The target was a single-stranded DNA-binding protein, a member of a class that coats and protects unpaired DNA. The site lay mainly along one of its helices, where nonpolar and polar side chains are interspersed, and extended onto a neighbouring short helix and nearby loops.

Target sequence: MTAVKGLDAILSGGTQFITFEDGKPLTLLFIDWYDDLVGIREHYESTLNPKYVRCPGKDVCPLCAANPGKYPGFKIKFRVFDPKDQKVKFVSLAKTHIQKLNTEFNLEEIDPTKNFVTIYRSGKGASDTSYSARAYRPNGQDKPELQIPNFDEMGIEVPSLEEQITPHTPEAIQGFMDALLAGAAQQQEQFQQMQQQQEQFQQGQYQQQQGQFPPQGQQFQQQGQFQQQNGFPPANQDQQGQTSGRKLPF

Starting binder, a 64-residue minibinder: SAMLVIKRIIYYYKTGSFRKFTKKQNKQIANLILHFLRTEPLTKQQEKDLKDAHAQVMRIIAQM

This is the structural model for those sequences.
């Protein structure tokens, strides 16, 4: 079995997605295009795991029911071959981005399934995204010839789109939302425990500083530590009920 | 995003479904409900539902 390389691949379970980024052109061969494109409604929720949830339909989807004014976006799913990594990867794009890419392929007279294409994205998605595309043309120097692969002969896996276009079940989505609740509750507990430790550290620091003033010339020492000393009033704190008022130990 | 979690808590309260969580998880959920009651801008109905949800979770914890 071949080891999975790279953090994104490890976290995604071996499935890799391409992202087009401003200023980072990508050279790709499209496996699916035009008649082979498939679309699905997909929620994005940054606090869920997975963050992208394929919607099973408004009438049965727990996420639609939880936020009825927020519609899942329509995402087009397809496969590309990345010659840099020698792997087939998935792409998920909004309909408008697909329309822009199709316009570029038509203007440049490119069939992206029969030619490697270099795709340039400009814009950060806030209000203004454009694409340009050019057929990849080797030059014998910094642009080597790229071979259209025979995937079977090269042992390159071509994963099915079926999982990427199959909606999550309502039960799975309920499970994702259950995990969100449990995780949020655990994180809040951890945050409160961390704040309590910081408050105890600050109280111990103040008490140690008060107790370490040499009382009329007794200084040494250290430390012994011991000391804690112990008496230290300290520090401890414990007197406590945690009321906001009081004093020092708690 | 806090609102999605709040709506989920209220859903579990109304369906009586907190028993699917462990005792430890329900203690954490009870603490989270109290946090939301102190920190989030809630409608009067949401505030009532969260208080009732907290009471229900505490009864379930006591039975576990």
């Amino acid at each position: 079995m071949t080891a999975v390389k790279g953090l994104d691949a490890i976290l995604s379970g071996g499935t890799q997605f391409i992202t087009f980024e401003d200023g980072k052109p990508l050279t790709l061969l499209f496996i699916d295009w035009y008649d082979d494109l498939v679309g699905i409604r997909e929620h994005y929720e940054s606090t869920l795991n997975p963050k992208y949830v394929r919607c099973p339909g408004k009438d049965v989807c727990p996420l639609c029911a939880a936020n009825p004014g927020k519609y899942p976006g329509f995402k087009i799913k397809f496969r590309v071959f990345d010659p840099k990594d020698q792997k087939v990867k998935f792409v998920s794009l909004a309909k408008t981005h697909i329309q822009k890419l199709n316009t570029e392929f038509n203007l440049e007279e490119i069939d992206p399934t029969k030619n490697f294409v270099t795709i340039y994205r400009s814009g950060k998605g806030a209000s203004d995204t454009s694409y340009s595309a050019r057929a990849y043309r080797p030059n014998g120097q910094d642009k080597p010839e790229l071979q259209i692969p025979n995937f079977d002969e090269m042992g390159i896996e071509v994963p099915s789109l079926e999982e990427q276009i199959t909606p999550h079940t309502p039960e799975a989505i309920q499970g994702f939302m259950d995990a969100l609740l449990a995780g949020a509750a655990q994180q809040q507990e951890q945050f409160q425990q961390m704040q309590q430790q910081q408050e105890q550290f600050q109280q111990g620091q103040y008490q140690q500083q008060q107790g370490q003033f040499p009382p009329q010339g007794q200084q040494f020492q250290q430390q012994g530590q011991f000391q804690q000393q112990n008496g230290f009033p300290p520090a401890n704190q414990d007197q406590q009920g945690q009321t906001s008022g009081r004093k020092l130990p708690f | 995003s806090a609102m999605l979690v709040i709506k989920r808590i209220i859903y579990y309260y109304k369906t009586g479904s907190f028993r699917k969580f462990t005792k430890k998880q329900n203690k954490q959920i009870a603490n989270l409900i109290l946090h939301f009651l102190r920190t989030e801008p809630l409608t009067k109905q949401q505030e009532k539902d969260l208080k009732d949800a907290h009471a229900q979770v505490m009864r379930i914890i006591a039975q576990m």

Every structure here was computed, as was every binding outcome drawn from it; nothing was measured.

In the starting model, the binder's first helix laid Leu4, Val5, Arg8, Ile9 and Tyr12 against a largely nonpolar patch that included target Met177, Leu180 and Leu181. A binder loop brought Lys20 and Phe21 to target Asp178. The second helix contributed Gln28, Ile29, Asn31, Leu32 and His35, which followed the target helix from Leu181 to Gln192. Each round was compared with the parent sequence, meaning the best design up to that point.

In round 1, p.Met64Gln was predicted to strengthen binding. Position 64 was the binder's C-terminal residue, and neither methionine nor the more polar glutamine kept a steady contact with the target. The binder nevertheless settled differently. Its Arg8 formed a salt bridge with target Glu45 and its Tyr11 came to rest on Ala65 and Ala66, while its Leu4 left target Leu63 and both Leu4 and Val5 left Leu180. The contacts did not reveal how so remote a substitution produced this movement. The variant became the parent sequence.

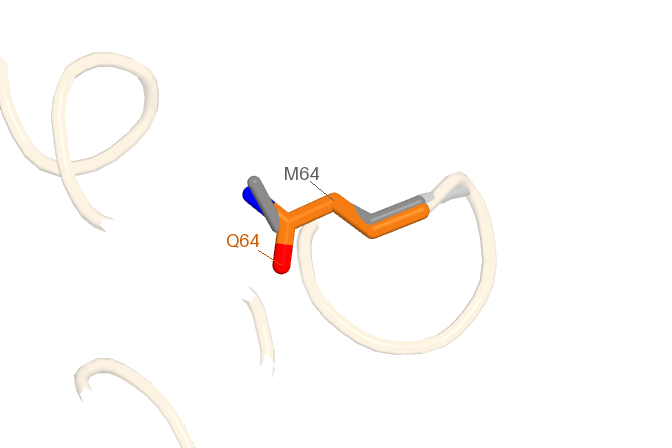
The p.Met64Gln substitution with the old binder laid onto the new pose, old side chain in gray and new in orange; target residues, blue in these close-ups, are too distant to be drawn here. Here and below, any dashes link polar atoms that lie close in one sampled model; only those that persist from model to model count as bonds in the text.

Round 2 combined p.Val5Ile and p.Ser17Gly, and relative to the parent sequence the pair probably bound far better. In the first helix, isoleucine only grazed target Leu181 and Ala184, as valine had. In the loop, neither serine nor glycine at position 17 engaged the target steadily. The new contacts arose elsewhere: binder Arg8 lay against Met177, and binder Tyr11 hydrogen-bonded to Gln174. Isoleucine adds a little nonpolar bulk and glycine frees the backbone to turn, so either might have helped seat the helix, but their effects could not be separated. Both were carried forward.

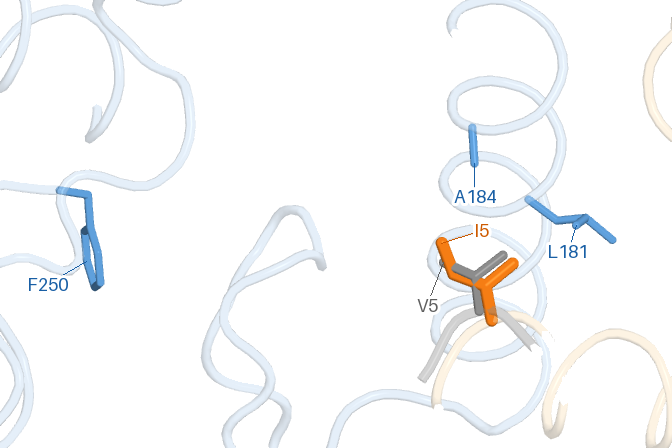
The p.Val5Ile substitution with target Leu181, Ala184 and Phe250.

In the p.His35Lys variant of round 3, the binder's modelled hold on the target was much weaker. His35, in the second helix, had rested against target Gln188 and hydrogen-bonded to it, and lysine did both as well. The local contacts therefore did not explain the loss. The pose changed, however: binder Ser1 reached Thr47 and binder Leu4 met Leu48 and Leu63, while Arg8 lost its salt bridge to Glu45 and Tyr11 came away from Ala65 and Ala66. A flexible, charged chain may have positioned the helix less well than a flat ring. Histidine was retained.

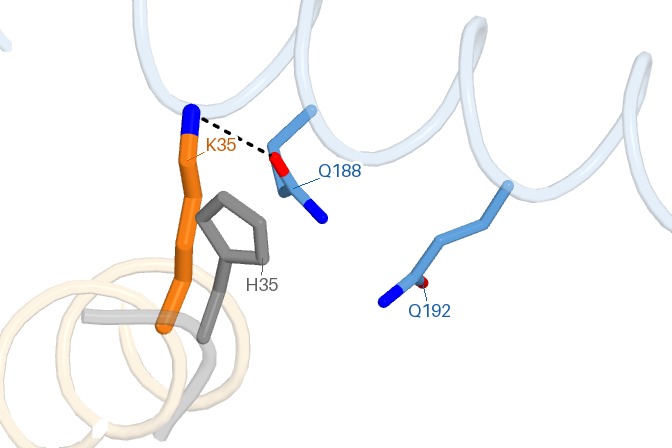
The p.His35Lys substitution with target Gln188 and Gln192.

For p.Tyr11Phe with p.Leu32Gln, in round 4, the computed result was a large loss relative to the parent sequence. Binder Tyr11 had covered target Ala65, Ala66 and Met177 and hydrogen-bonded to Gln174. Binder Leu32 had fitted against Ala184, Ala185 and Gln188. The variant could not be placed on the target with confidence, so its contacts were unknown. Phenylalanine lacks the hydroxyl of tyrosine, and glutamine would bring a polar amide to two alanine methyl groups. Either could have been costly, and neither was kept.

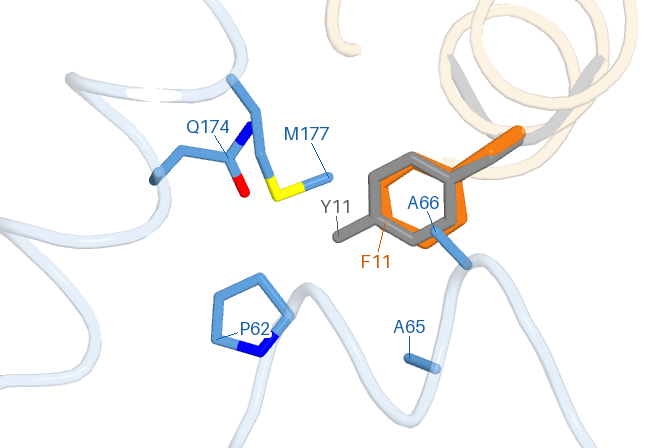
The p.Tyr11Phe substitution, with the variant laid onto the earlier design's pose, near target Pro62, Ala65, Ala66, Gln174 and Met177.

In round 5, our calculations predicted that p.Ile9Thr together with p.Ile29Thr would weaken binding greatly. The two isoleucines, one from each binder helix, had converged on target Leu181. Again no reliable pose emerged. Threonine keeps the branched shape of isoleucine but is smaller and carries a hydroxyl, so the pair plausibly stripped nonpolar cover from Leu181, and may also have loosened the packing between the binder's helices. The share due to each was unknown, and the parent sequence stood.

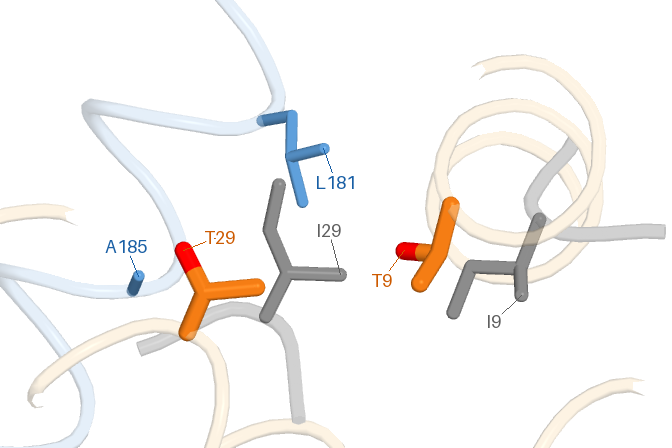
The p.Ile9Thr and p.Ile29Thr substitutions with target Leu181 and Ala185.

Round 6 introduced p.Leu4Val and p.Lys20Leu, and this variant probably bound far worse than the parent sequence. Binder Leu4 had made only glancing contact with target Glu45, Thr47 and Asn67, whereas Lys20, in the binder loop, had formed a salt bridge with Asp178. The variant's position on the target was too uncertain to read. Leucine cannot pair with a carboxylate, which made the loss of lysine a reasonable suspect. Valine is shorter than leucine and less suited to a helix, however, and may have contributed. Both substitutions were dropped.

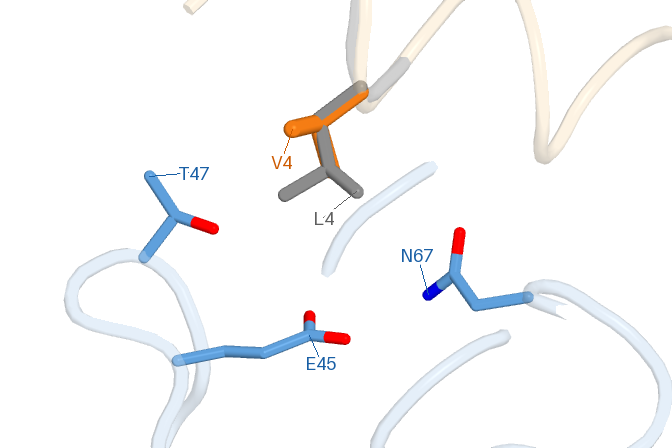
The p.Leu4Val substitution, with the variant laid onto the earlier design's pose, near target Glu45, Thr47 and Asn67.

With p.Ser1Gly and p.Gln28Asp, in round 7, the binder's predicted grip was much weaker. Binder Ser1 had just brushed target Thr47, and glycine made no lasting contact. Gln28, in the second helix, had lain along Ala185, Gln186 and Glu189 and hydrogen-bonded to that glutamate. Aspartate touched the same residues but replaced the hydrogen bond with a close approach of two negative charges. The binder shifted: Arg8 traded Glu45 for Asp178 and touched Gln174, Lys7 bonded to the backbone of Ala66, and Tyr11 left Ala65 and Ala66. Repulsion was a likely cause, although the aspartate was never tested alone. Neither substitution was adopted.

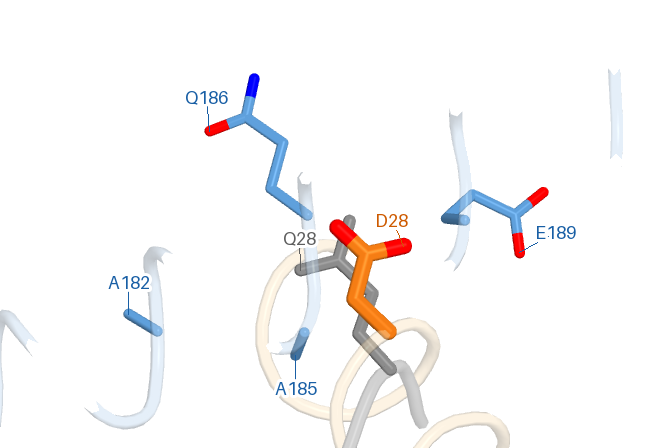
The p.Gln28Asp substitution with target Ala182, Ala185, Gln186 and Glu189.

Round 8 examined p.Lys7Asn, and the modelled result was a loss relative to the parent sequence. Lys7, in the first helix, had no steady partner in the parent, while asparagine touched target Ala66 and hydrogen-bonded to its backbone. This came with a change of pose. Binder Leu4 gained Leu63 and Leu180, Arg8 switched from Glu45 to Asp178, and Tyr11 once more lost Ala65 and Ala66. The new hydrogen bond apparently did not repay the rearrangement, which shows why an added contact must be judged with the whole interface. Lysine stayed.

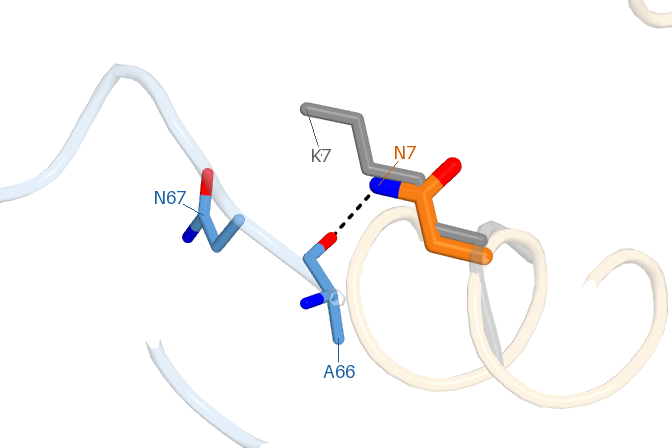
The p.Lys7Asn substitution, with the old binder laid onto the new pose, near target Ala66 and Asn67.

In round 9, p.Arg8Ile was predicted to strengthen binding. Arginine, in the first helix, had formed the salt bridge with target Glu45 and leaned on Ala66 and Met177. Isoleucine kept only the contact with Met177. As the pose adjusted, binder Leu4 settled on Leu180, and binder Lys7 met Asn67 and hydrogen-bonded to it. Binder Tyr11 gave up its hydrogen bond to Gln174, and Tyr12 lost packing against Asp178.

A compact hydrocarbon side chain probably suited the methionine surface better than a long, charged one, which is costly to remove from water. The Glu45 salt bridge had vanished in several earlier losses, yet here it proved dispensable. This variant became the parent sequence.

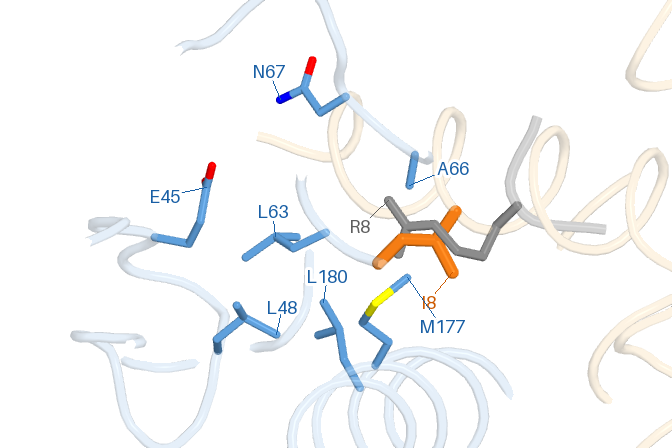
The p.Arg8Ile substitution with surrounding target residues, including Glu45, Ala66, Met177 and Leu180.

Relative to this new parent, p.Gln28Arg in round 10 probably bound about the same. Arginine lay along target Ala185, Gln186 and Glu189 as glutamine had, and turned the hydrogen bond with Glu189 into a salt bridge. Water competes strongly for surface charges, which may explain why the ion pair brought no advantage. Read alongside round 7, this suggested that the position accepted a neutral or positive hydrogen-bond donor more readily than an acid. Glutamine was retained.

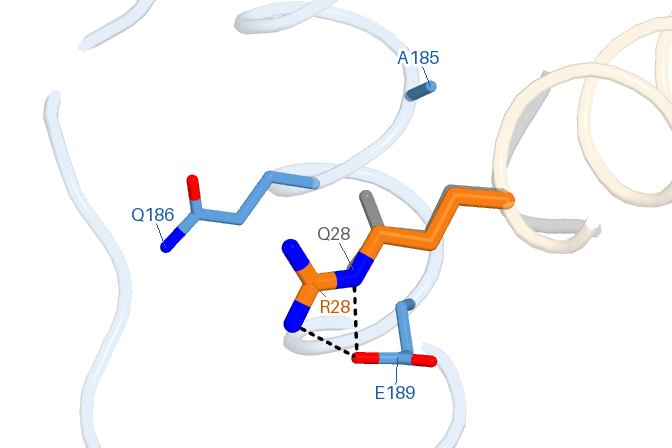
The p.Gln28Arg substitution with target Ala185, Gln186 and Glu189.

In the p.Gln25His variant of round 11, the computed hold on the target was essentially unchanged. Gln25, in the binder's second helix, had only skimmed target Ala182, and histidine found no stable partner. There was apparently little to lose at this edge of the interface, and the parent sequence was kept.

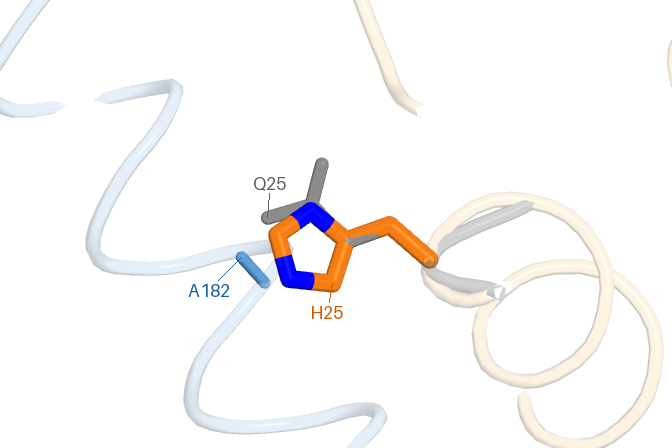
The p.Gln25His substitution with target Ala182.

For p.His35Phe, in round 12, the prediction was approximate parity with the parent sequence. Phenylalanine could not make the histidine's hydrogen bond to target Gln188, but it still lay against that residue and also reached Leu248 in the target's tail. Lysine had kept the hydrogen bond and fared badly, albeit in an earlier parent. A ring may therefore have mattered more at binder position 35 than the bond did. The substitution was not carried forward.

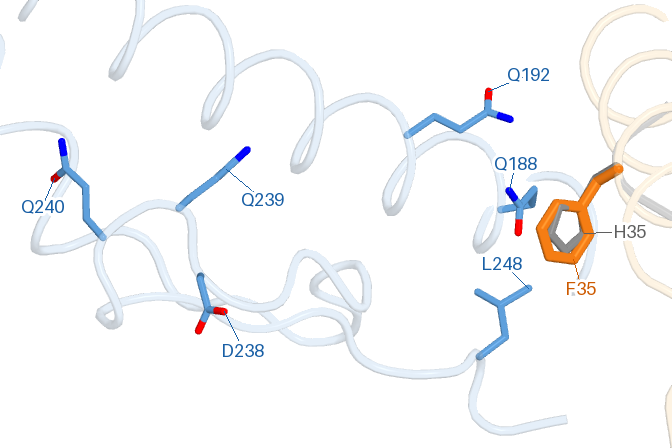
The p.His35Phe substitution with nearby target residues, including Gln188, Gln192 and Leu248.

In round 13, p.Ile5Tyr was predicted to leave binding about as it was. Binder Ile5 by now rested on target Leu180. The larger tyrosine kept that contact and added Thr47, Ala184, Pro249 and Phe250. Target Phe250 also met binder Leu32, His35 and Phe36, while binder Tyr12 lost packing against Gln174. Many of the additions involved the tip of the target's tail, which follows a long, glutamine-rich and probably flexible stretch. Contacts with such a segment may be worth little. Isoleucine remained.

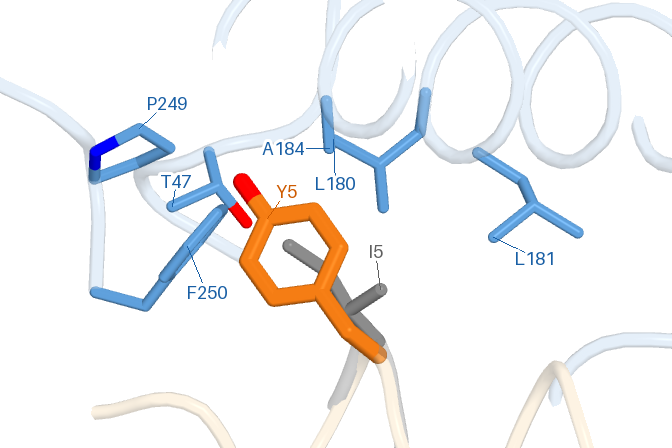
The p.Ile5Tyr substitution with target Thr47, Leu180, Leu181, Ala184, Pro249 and Phe250.

In round 14, p.Ile5Lys probably bound about as well as the parent sequence. Lysine lay against target Leu180 and Ala184, and binder Leu4 picked up Leu48. The hydrocarbon portion of lysine could presumably stand in for isoleucine while its charged tip stayed in water. With branched, aromatic and charged side chains all accepted, binder position 5 appeared to be only partly enclosed. The parent sequence was unchanged.

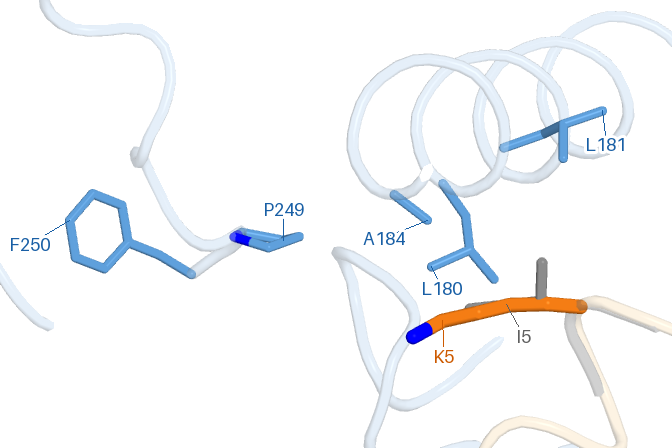
The p.Ile5Lys substitution with target Leu180, Leu181, Ala184, Pro249 and Phe250.

With p.Glu40Leu, in round 15, the binder's modelled hold was about the same. Position 40 sat in a binder loop, and neither glutamate nor leucine made a steady target contact. The pose moved, but exchanging a charge for a nonpolar group away from the interface brought no evident benefit, and the substitution was not kept.

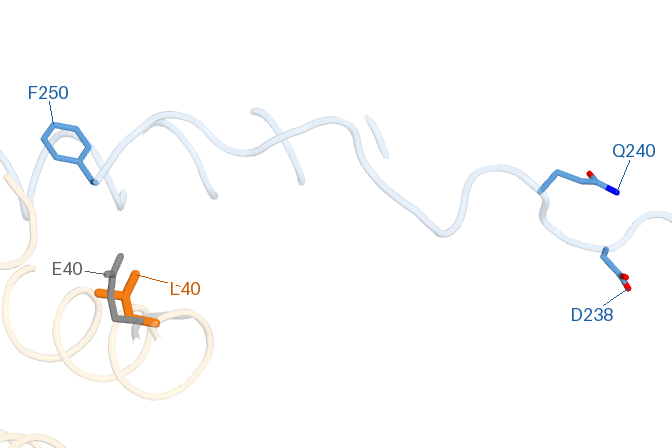
The p.Glu40Leu substitution with target Asp238, Gln240 and Phe250.

The best design overall was thus the one from round 9, carrying p.Val5Ile, p.Arg8Ile, p.Ser17Gly and p.Met64Gln. It was predicted to bind far better than the starting binder, and its interface was modelled with confidence.

Final binder sequence: SAMLIIKIIIYYYKTGGFRKFTKKQNKQIANLILHFLRTEPLTKQQEKDLKDAHAQVMRIIAQQ

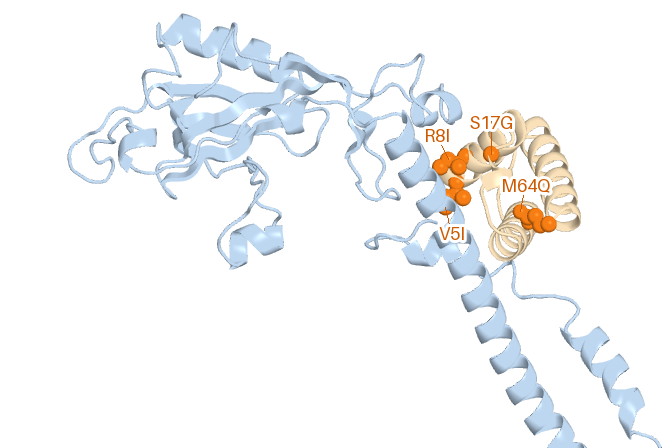
The whole final complex, with the target in pale blue, the binder in pale orange and the side chains that differ from the start as orange spheres.

Taken together, the predictions favored nonpolar cover along the target helix. Binder Ile8 met Met177, Leu4 and Ile5 met Leu180, Ile9 and Ile29 joined Phe21 and Tyr12 around Leu181, and Leu32 covered Ala184 and Ala185. Binder Tyr11 spanned Met177 and the neighbouring Pro62, Ala65 and Ala66, and its departure from those two alanines accompanied every loss that had a readable pose. Around this core, the favored design supplied polar partners: Lys7 for target Asn67, Tyr12 for Gln174 and Asp178, Lys20 for Asp178, Gln28 for Glu189 and Asn31 for Gln192. Glutamine or arginine served at binder position 28, and a ring at position 35, against Gln188. Positions 5, 25 and 40 tolerated the replacements tried in the best design.

The predictions disfavored lysine at binder position 35 and asparagine at position 7. On the less certain evidence of paired substitutions, they also argued against polar residues at positions 9, 29 and 32, an acid facing target Glu189, and removal of the positive charge beside Asp178. Extra contacts with the target's tail earned no predicted gain, whereas a compact nonpolar side chain against Met177 did, even at the price of a salt bridge.